# Fitting a minibinder to the ribonuclease P protein

How does a small protein grip a surface crowded with arginine and lysine? These side chains are flexible, positively charged and comfortable in water, so a partner must repay the cost of confining them. That is the problem posed by our target, the ribonuclease P protein component from Alphaproteobacteria.

Target: MIERLKKRADFLQAARGKRAAMPGLVLQMRPHQEKDGDSPFRVGFTVTKKVGNAVVRNRAKRRLRAAAEAMLPRYGLPGRDYVVIGRAGTLSRPFALLLGDLERALAKVHGRAHLSPSDPSIPGSAVSETHPDDDRRKS

Starting 77-residue minibinder: MSDEEIFELMNDLTDFIEKEIFEYDAKGYDAVWWLEEKNGEPYFVLKFEKITSEGRKEIKLIMTVDEFKEMIEKYNQ

Predicted complex (target, then binder):
């Protein structure tokens, strides 16, 4: 099970970390300073007040939680805190695209140097090997 | 500077640069931003990066937290 970020202080510390924005979400990542590097990653969720009332924000949080449960077991790195931030686009973005947003945001905050092109558990790395010359249709 | 102030400033930074982030994304640039400290001084770092067949292109913007606060106040009048 994915460990949840719960303490306000931990959310505030994560704000010092790296951020990446996608149309459906913003992702923050910060390495643990108080835990060893092998500790489980944790994930927290927040939604800006601009998104709407509490009902709207809770729906956005549920979508982000579902996306995180789908993607973080594969792509999360130990020793890190993640915060997934809901934005105006979180509710309107098709869920499959929201999953892609999270995957791409994770790659961005991890730095591409941490990704191996030959790792089959990282689809973006494997995709770099597929048929680039076929996709260059000139017409 | 308190953790709460940093939290609010990082959210303001995100809102402030969001349009530029997506405009550069359309050009193939990935944007990442964060806070660093050097000798106790906090700095915002914004990096746009594009990897091409010819190598890595990078645009890196660095400003102090005080410089950023002045910029936000100017735009939020």
């Amino acid at each position: 099970m994915i460990e949840r970020l719960k303490k306000r202080a931990d959310f505030l510390q994560a704000a010092r970390g790296k951020r990446a924005a996608m149309p459906g979400l913003v992702l923050q990542m910060r390495p643990h300073q108080e835990k060893d590097g092998d500790s489980p990653f944790r994930v927290g969720f927040t939604v800006t007040k601009k998104v709407g009332n509490a009902v709207v924000r809770n729906r956005a949080k549920r979508r982000l939680r579902a996306a995180a449960e789908a993607m973080l077991p594969r792509y999360g790195l130990p020793g890190r805190d993640y915060v997934v931030i809901g934005r105006a686009g979180t509710l309107s973005r098709p869920f499959a695209l929201l999953l892609g947003d999270l995957e791409r945001a994770l790659a961005k905050v991890h730095g591409r140097a941490h990704l191996s092109p030959s790792d089959p558990s990282i689809p973006g790395s494997a995709v770099s090997e597929t048929h680039p010359d076929d996709d260059r249709r000139k017409s | 500077m308190s953790d709460e102030e940093i939290f609010e400033l990082m959210n303001d930074l995100t809102d402030f640069i969001e349009k530029e982030i997506f405009e550069y994304d359309a050009k193939g640039y990935d944007a990442v931003w964060w806070l660093e400290e050097k000798n106790g001084e906090p700095y915002f770092v914004l990096k746009f990066e594009k990897i091409t067949s010819e190598g890595r292109k990078e645009i890196k913007l660095i400003m102090t937290v005080d410089e950023f606060k002045e910029m936000i106040e100017k735009y939020n009048q």

Every structure here is computed, and every outcome reflects a model's rating of the interface rather than a measurement. Each mutant is built from and compared with the current lead, the best design so far.

## 1. Trp33Leu/Trp34Tyr

On the binder's first strand, Trp33 shares a backbone hydrogen bond with target Arg19 and covers target Arg19, Ala20 and Ala21, while Trp34 touches target Lys18. What happens when both shrink?

Prediction: Binding is expected to be stronger, and this mutant becomes the current lead. Leu33 keeps only the Arg19 contacts, and Tyr34 still meets Lys18. The binder shifts, bringing its Ile6, Phe7 and Ile51 against target Ala15, Ile85 and Arg112, respectively. Less bulk may allow better seating, though neither substitution can be credited alone.

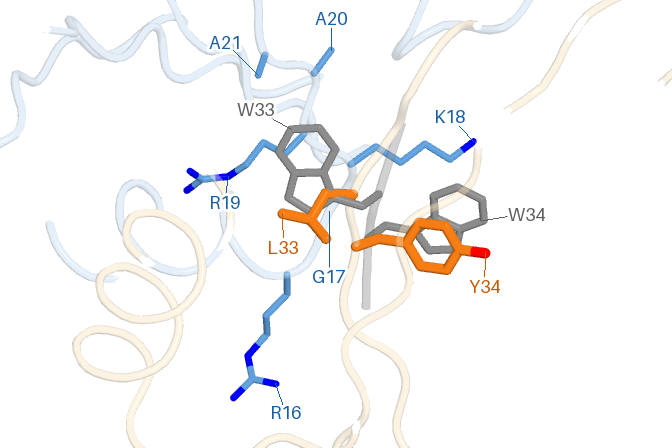
Trp33Leu/Trp34Tyr near target Lys18 and Arg19, with old side chains gray, new ones orange and target residues blue. Each close-up shows one of several predicted models, with close polar atoms joined by dashes; a bond that most other predictions lack is treated as absent in the text.

## 2. Met10Val

Met10, in the binder's first helix, lies against target Arg19 and hydrogen-bonds to it through the backbone. How does valine compare?

Prediction: It is a poorer predicted binder. Val10 keeps both interactions, but the binder moves, losing contacts with target Ala15 and Ile85 and a salt bridge to target Lys108. A short, branched side chain may support this arrangement less well.

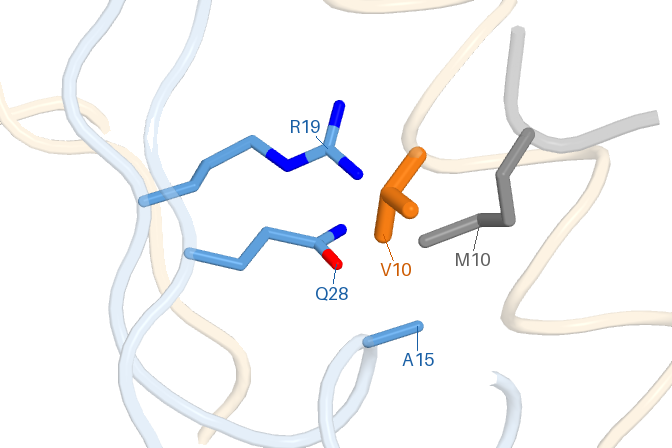
Met10Val beside target Ala15, Arg19 and Gln28.

## 3. Phe7Tyr

Phe7 in the same helix nestles among target Leu12, Ala15, Gln28 and Ile85. What does adding a hydroxyl do?

Prediction: Modelled binding is weaker. Tyr7 keeps Leu12 and Ala15 and reaches target Phe11, but leaves Gln28 and Ile85. This largely nonpolar patch probably accommodates a hydroxyl poorly.

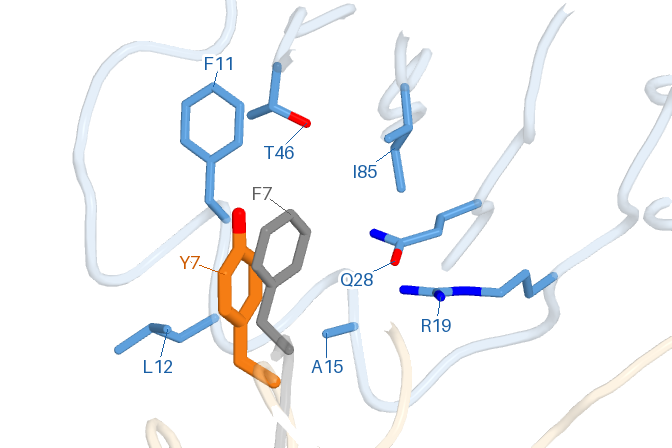
Phe7Tyr among target Phe11, Leu12, Ala15, Gln28 and Ile85.

## 4. Thr14Val/Leu33Gln

Binder Thr14 hydrogen-bonds to target Arg19 from the helix, while Leu33 holds it from the strand. What if the first becomes nonpolar and the second polar?

Prediction: The pair is predicted to impair binding greatly. No reliable bound arrangement emerges. Both substitutions could disturb the surroundings of Arg19, but this mutant cannot separate them.

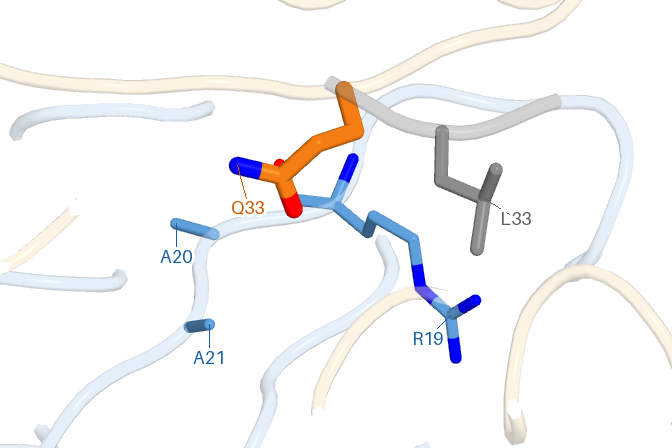
The Leu33Gln substitution near target Arg19, Ala20 and Ala21.

## 5. Thr14Val

Valine resembles threonine, with a methyl replacing the hydroxyl. What follows when only Thr14, a hydrogen-bond partner of target Arg19, changes?

Prediction: Expected binding is far weaker. Val14 touches target Val26 but loses the hydrogen bond, and the shifted binder gives up contacts with target Met22 and Arg112. Since size hardly changes, the hydroxyl is probably what matters.

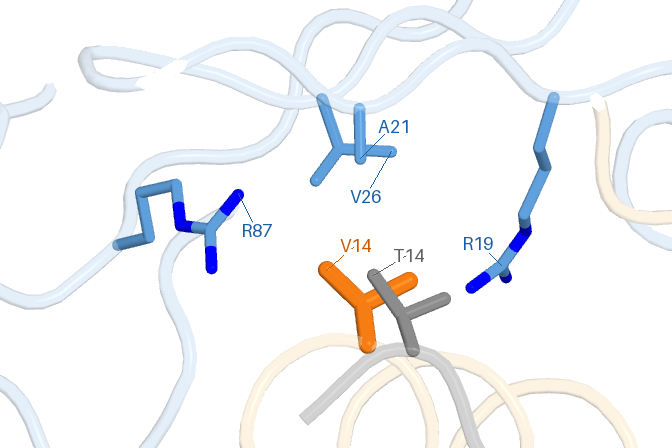
Thr14Val with target Arg19 and Val26.

## 6. Met10Val/Leu35Met

Binder Met10 rests against target Arg19, while strand residue Leu35 only grazes target Arg16 and Gly17. What comes of changing them together?

Prediction: This mutant is far inferior by the score. Val10 retains Arg19, Met35 finds no lasting partner, and the losses elsewhere repeat those of Met10Val. The larger drop suggests that Leu35Met adds a cost here, which the contacts do not explain.

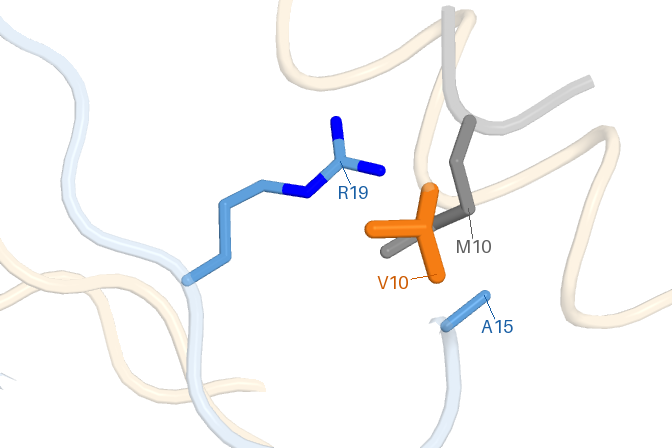
The Met10Val substitution beside target Ala15 and Arg19.

## 7. Phe7Gln/Asn11Tyr

Binder Phe7 occupies the patch around target Leu12, and Asn11, one turn along, hydrogen-bonds to target Arg19. Can ring and amide trade places?

Prediction: The mutant is expected to be a much weaker binder, and its placement is uncertain. The exchange plausibly sacrifices both nonpolar packing and a hydrogen bond.

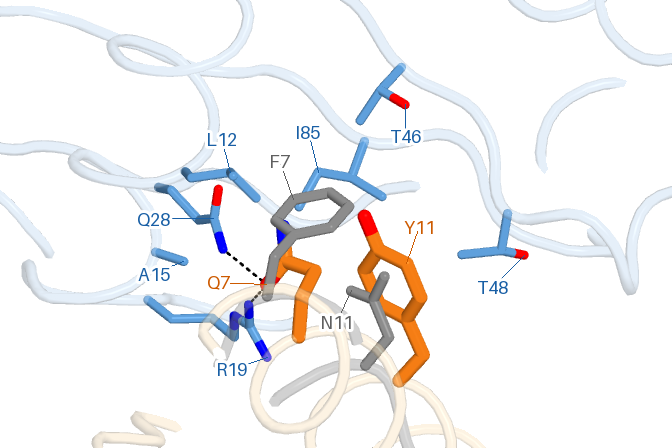
Phe7Gln/Asn11Tyr near target Leu12, Arg19 and Ile85.

## 8. Met10Tyr

Binder Met10 offers target Arg19 both a surface to lean on and a backbone hydrogen bond. How does an aromatic ring fare here?

Prediction: Computed binding is much weaker. Tyr10 still touches Arg19, but the hydrogen bond disappears, as do contacts with target Arg112. The rigid ring may displace the helix where flexible methionine can adapt.

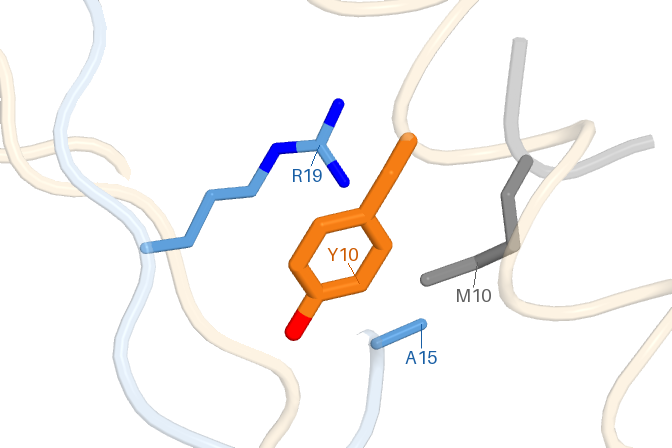
Met10Tyr next to target Ala15 and Arg19.

## 9. Asp3Tyr

Near the start of the binder's first helix, Asp3 touches target Leu12 and forms a salt bridge with target Arg16. What does exchanging charge for aromatic surface do?

Prediction: It makes a far poorer predicted binder. Tyr3 keeps Leu12 but loses the bridge, and binder Ile6 leaves target Ala15 and Arg16. Binder Glu37 pairs with Arg16 instead, apparently without making up the loss.

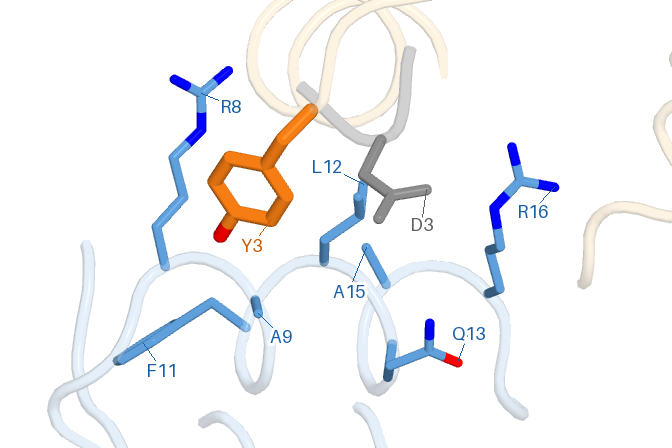
Asp3Tyr near target Leu12 and Arg16.

## 10. Val32Ala

Val32 on the binder's first strand contacts target Lys18 and Lys108. What is the effect of trimming it to alanine?

Prediction: Expected binding is far weaker. Ala32 only brushes the target, and contacts with target Arg112 vanish, although binder Asp15 gains packing against target Lys50. The lysines' hydrocarbon stems probably need valine's larger nonpolar surface.

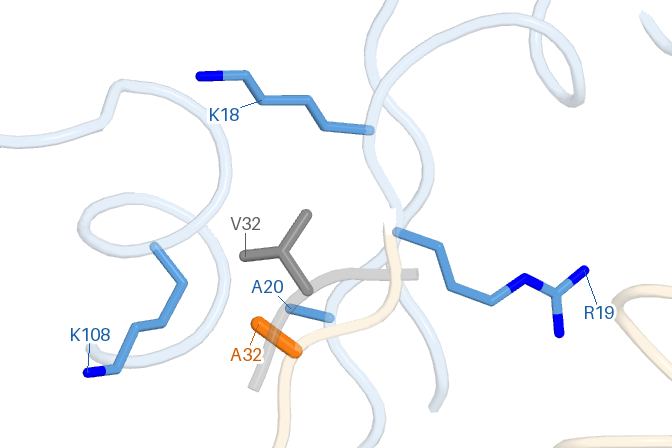
Val32Ala with target Lys18 and Lys108.

## 11. Ile17Leu

Ile17 in the binder's first helix makes no persistent target contact. Does moving its branch point matter?

Prediction: The substitution is predicted to improve binding and joins the current lead. Leu17 has no steady target partner either, so contacts offer no explanation. Leucine's greater preference for helices may contribute.

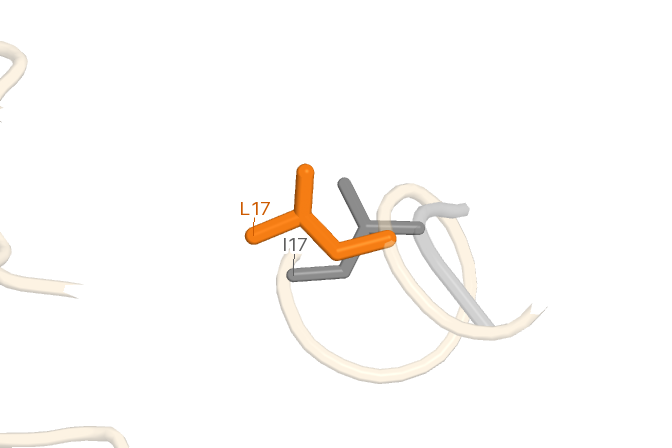
Ile17Leu, with no target residue close enough to draw.

## 12. Met10Phe/Asn11Phe

Binder Met10 and Asn11 both hydrogen-bond to target Arg19. Arginine can also stack against rings, so what do two phenylalanines bring?

Prediction: Modelled binding is much weaker, with no dependable docking position. Added bulk and removal of the Asn11 amide may both disrupt the fit around Arg19.

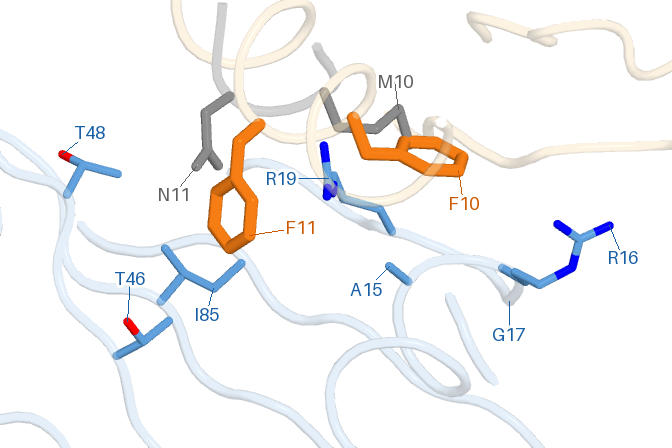
Met10Phe/Asn11Phe near target Arg19, Thr46 and Thr48.

## 13. Glu18Leu/Leu33Asp

On the binder, helix residue Glu18 forms a salt bridge with target Arg87, and strand residue Leu33 lies along target Arg19. What if the negative charge moves from helix to strand?

Prediction: The mutant is greatly inferior by the score and cannot be placed reliably. Net charge is unchanged, suggesting that location matters. Losing the bridge and putting aspartate in a strand could each be costly.

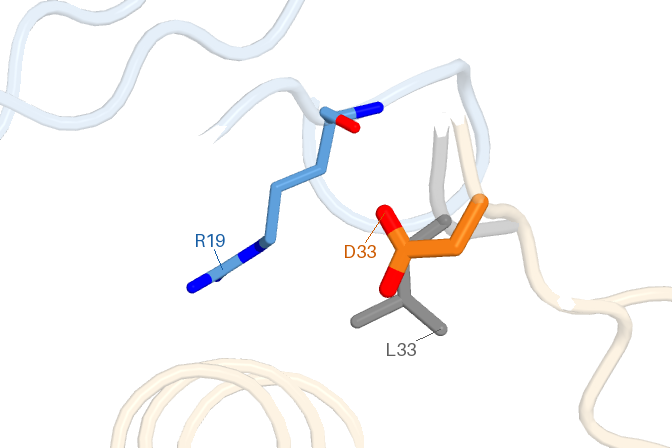
Leu33Asp beside target Arg19, with the mutant overlaid on the earlier design's pose.

## 14. Leu35Arg

Binder Leu35 makes only glancing contact with target Arg16 and Gly17. How does a long, positive side chain behave there?

Prediction: This is expected to be a weaker binder. Arg35 sits close to Arg16, and repulsion probably outweighs a new salt bridge between binder Asp30 and target Lys108.

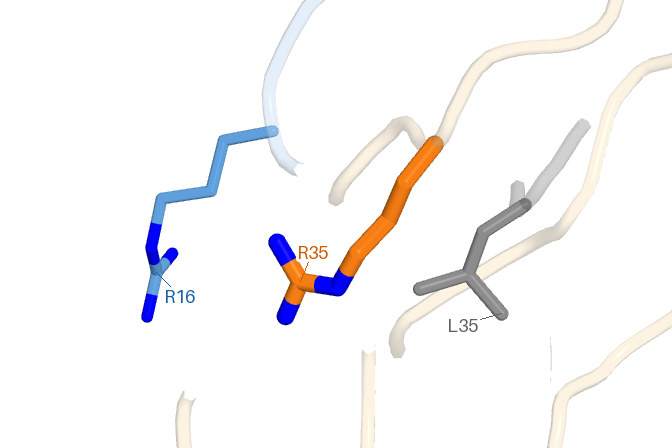
Leu35Arg beside target Arg16.

## 15. Ile6Val/Leu35Arg/Phe68Ala/Met71Ala

Binder Ile6 leans on target Arg16, which Leu35 skims. Phe68 and Met71, in the binder's second helix, have no steady target contact. What happens when arginine arrives with three smaller side chains?

Prediction: Computed binding is stronger, and all four substitutions enter the current lead. Val6 lets go of Arg16, while Arg35 packs against it despite their like charges. The shifted binder pairs its Glu37 with Arg16 and its Asp30 with target Lys108, and sets its Glu4 against target Leu12, while losing packing with target Gln28 and Lys18.

Leu35Arg alone is unfavorable, so context matters. Glu37 may offset the repulsion, but no single substitution can take the credit.

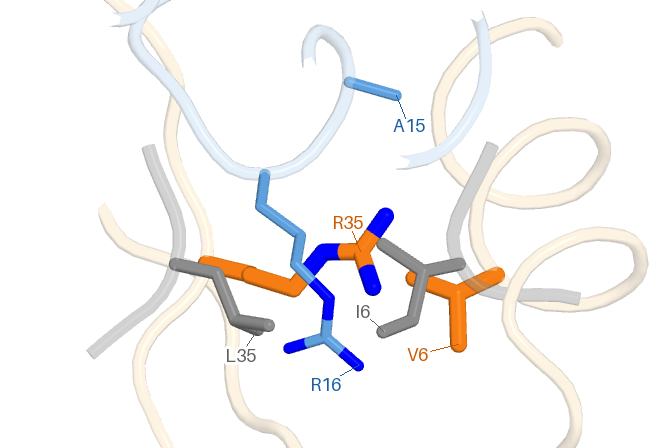
Ile6Val and Leu35Arg near target Ala15 and Arg16.

## 16. Thr14Ile/Leu33Ile

Binder Thr14 hydrogen-bonds to target Arg19, and Leu33 meets it through both backbone and side chain. How does isoleucine serve at both positions?

Prediction: The result is a much poorer predicted binder. Ile14 trades its hydrogen bond for contact with target Val26 and Arg87, and Ile33 keeps only its backbone bond. Binder Met10 now touches Arg19 without hydrogen-bonding to it. As with Thr14Val, new packing seems a poor substitute for polar contacts, though Leu33Ile may share responsibility.

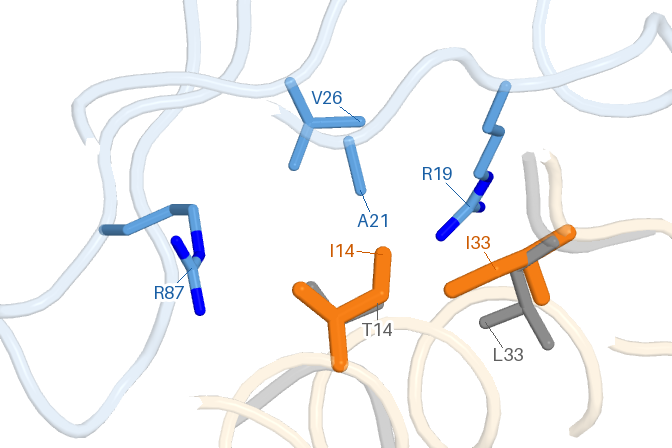
Thr14Ile/Leu33Ile near target Arg19, Val26 and Arg87, with the old binder overlaid on the new pose.

## 17. Glu8Gln/Asn11Thr/Phe22Trp/Asp25Ile

Along the binder's first helix, Glu8 grazes target Arg8, Asn11 engages target Arg19 and Thr48, Phe22 covers target Met22 and Pro23, and Asp25 pairs with target Lys108. What does replacing all four do?

Prediction: The combination is predicted to impair binding severely, leaving no trustworthy complex. Removing two acids opposite a basic surface may contribute, as may the altered shapes at positions 11 and 22.

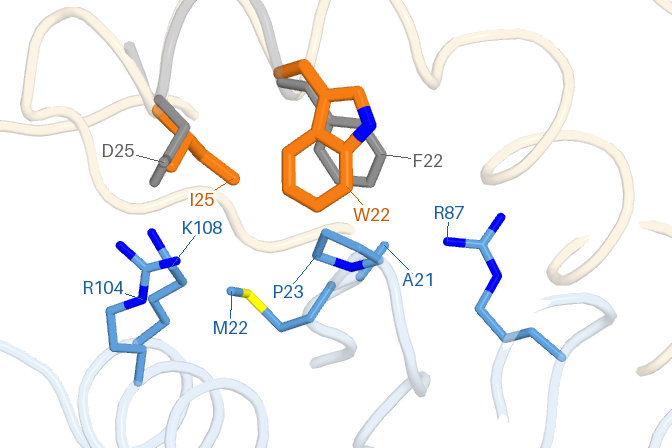
Phe22Trp and Asp25Ile near target Met22, Pro23 and Lys108, with the mutant overlaid on the earlier design's pose.

## What the target asks of a binder

The best design is mutant 15, a far better predicted binder than the start, with a confidently modelled interface. It carries Ile6Val/Ile17Leu/Trp33Leu/Trp34Tyr/Leu35Arg/Phe68Ala/Met71Ala.

Final sequence: MSDEEVFELMNDLTDFLEKEIFEYDAKGYDAVLYREEKNGEPYFVLKFEKITSEGRKEIKLIMTVDEAKEAIEKYNQ

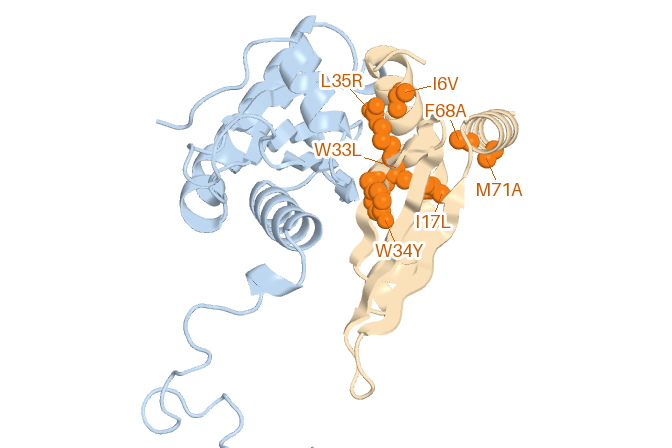
The final complex, with the target pale blue, the binder pale orange and side chains that differ from the start as orange spheres.

The predictions favor a binder that surrounds target Arg19 with hydrogen bonds, from the small polar side chains of Asn11 and Thr14 and the backbones of Met10 and Leu33. Flexible methionine suits position 10, and leucine suits position 33.

Around this center they favor nonpolar packing: binder Phe7 against target Leu12, Ala15 and Ile85, and binder Val32 against target Lys108. Binder Phe22 covers target Met22 and Pro23, though it is never changed alone. Acids at binder positions 3, 4, 15, 18, 25, 30 and 37 meet the target's positive charges, with the clearest evidence for Asp3.

The predictions discourage nonpolar replacements for Thr14, valine or rings at position 10, added polarity at 7, trimming Val32, and placing an uncompensated positive charge beside target Arg16.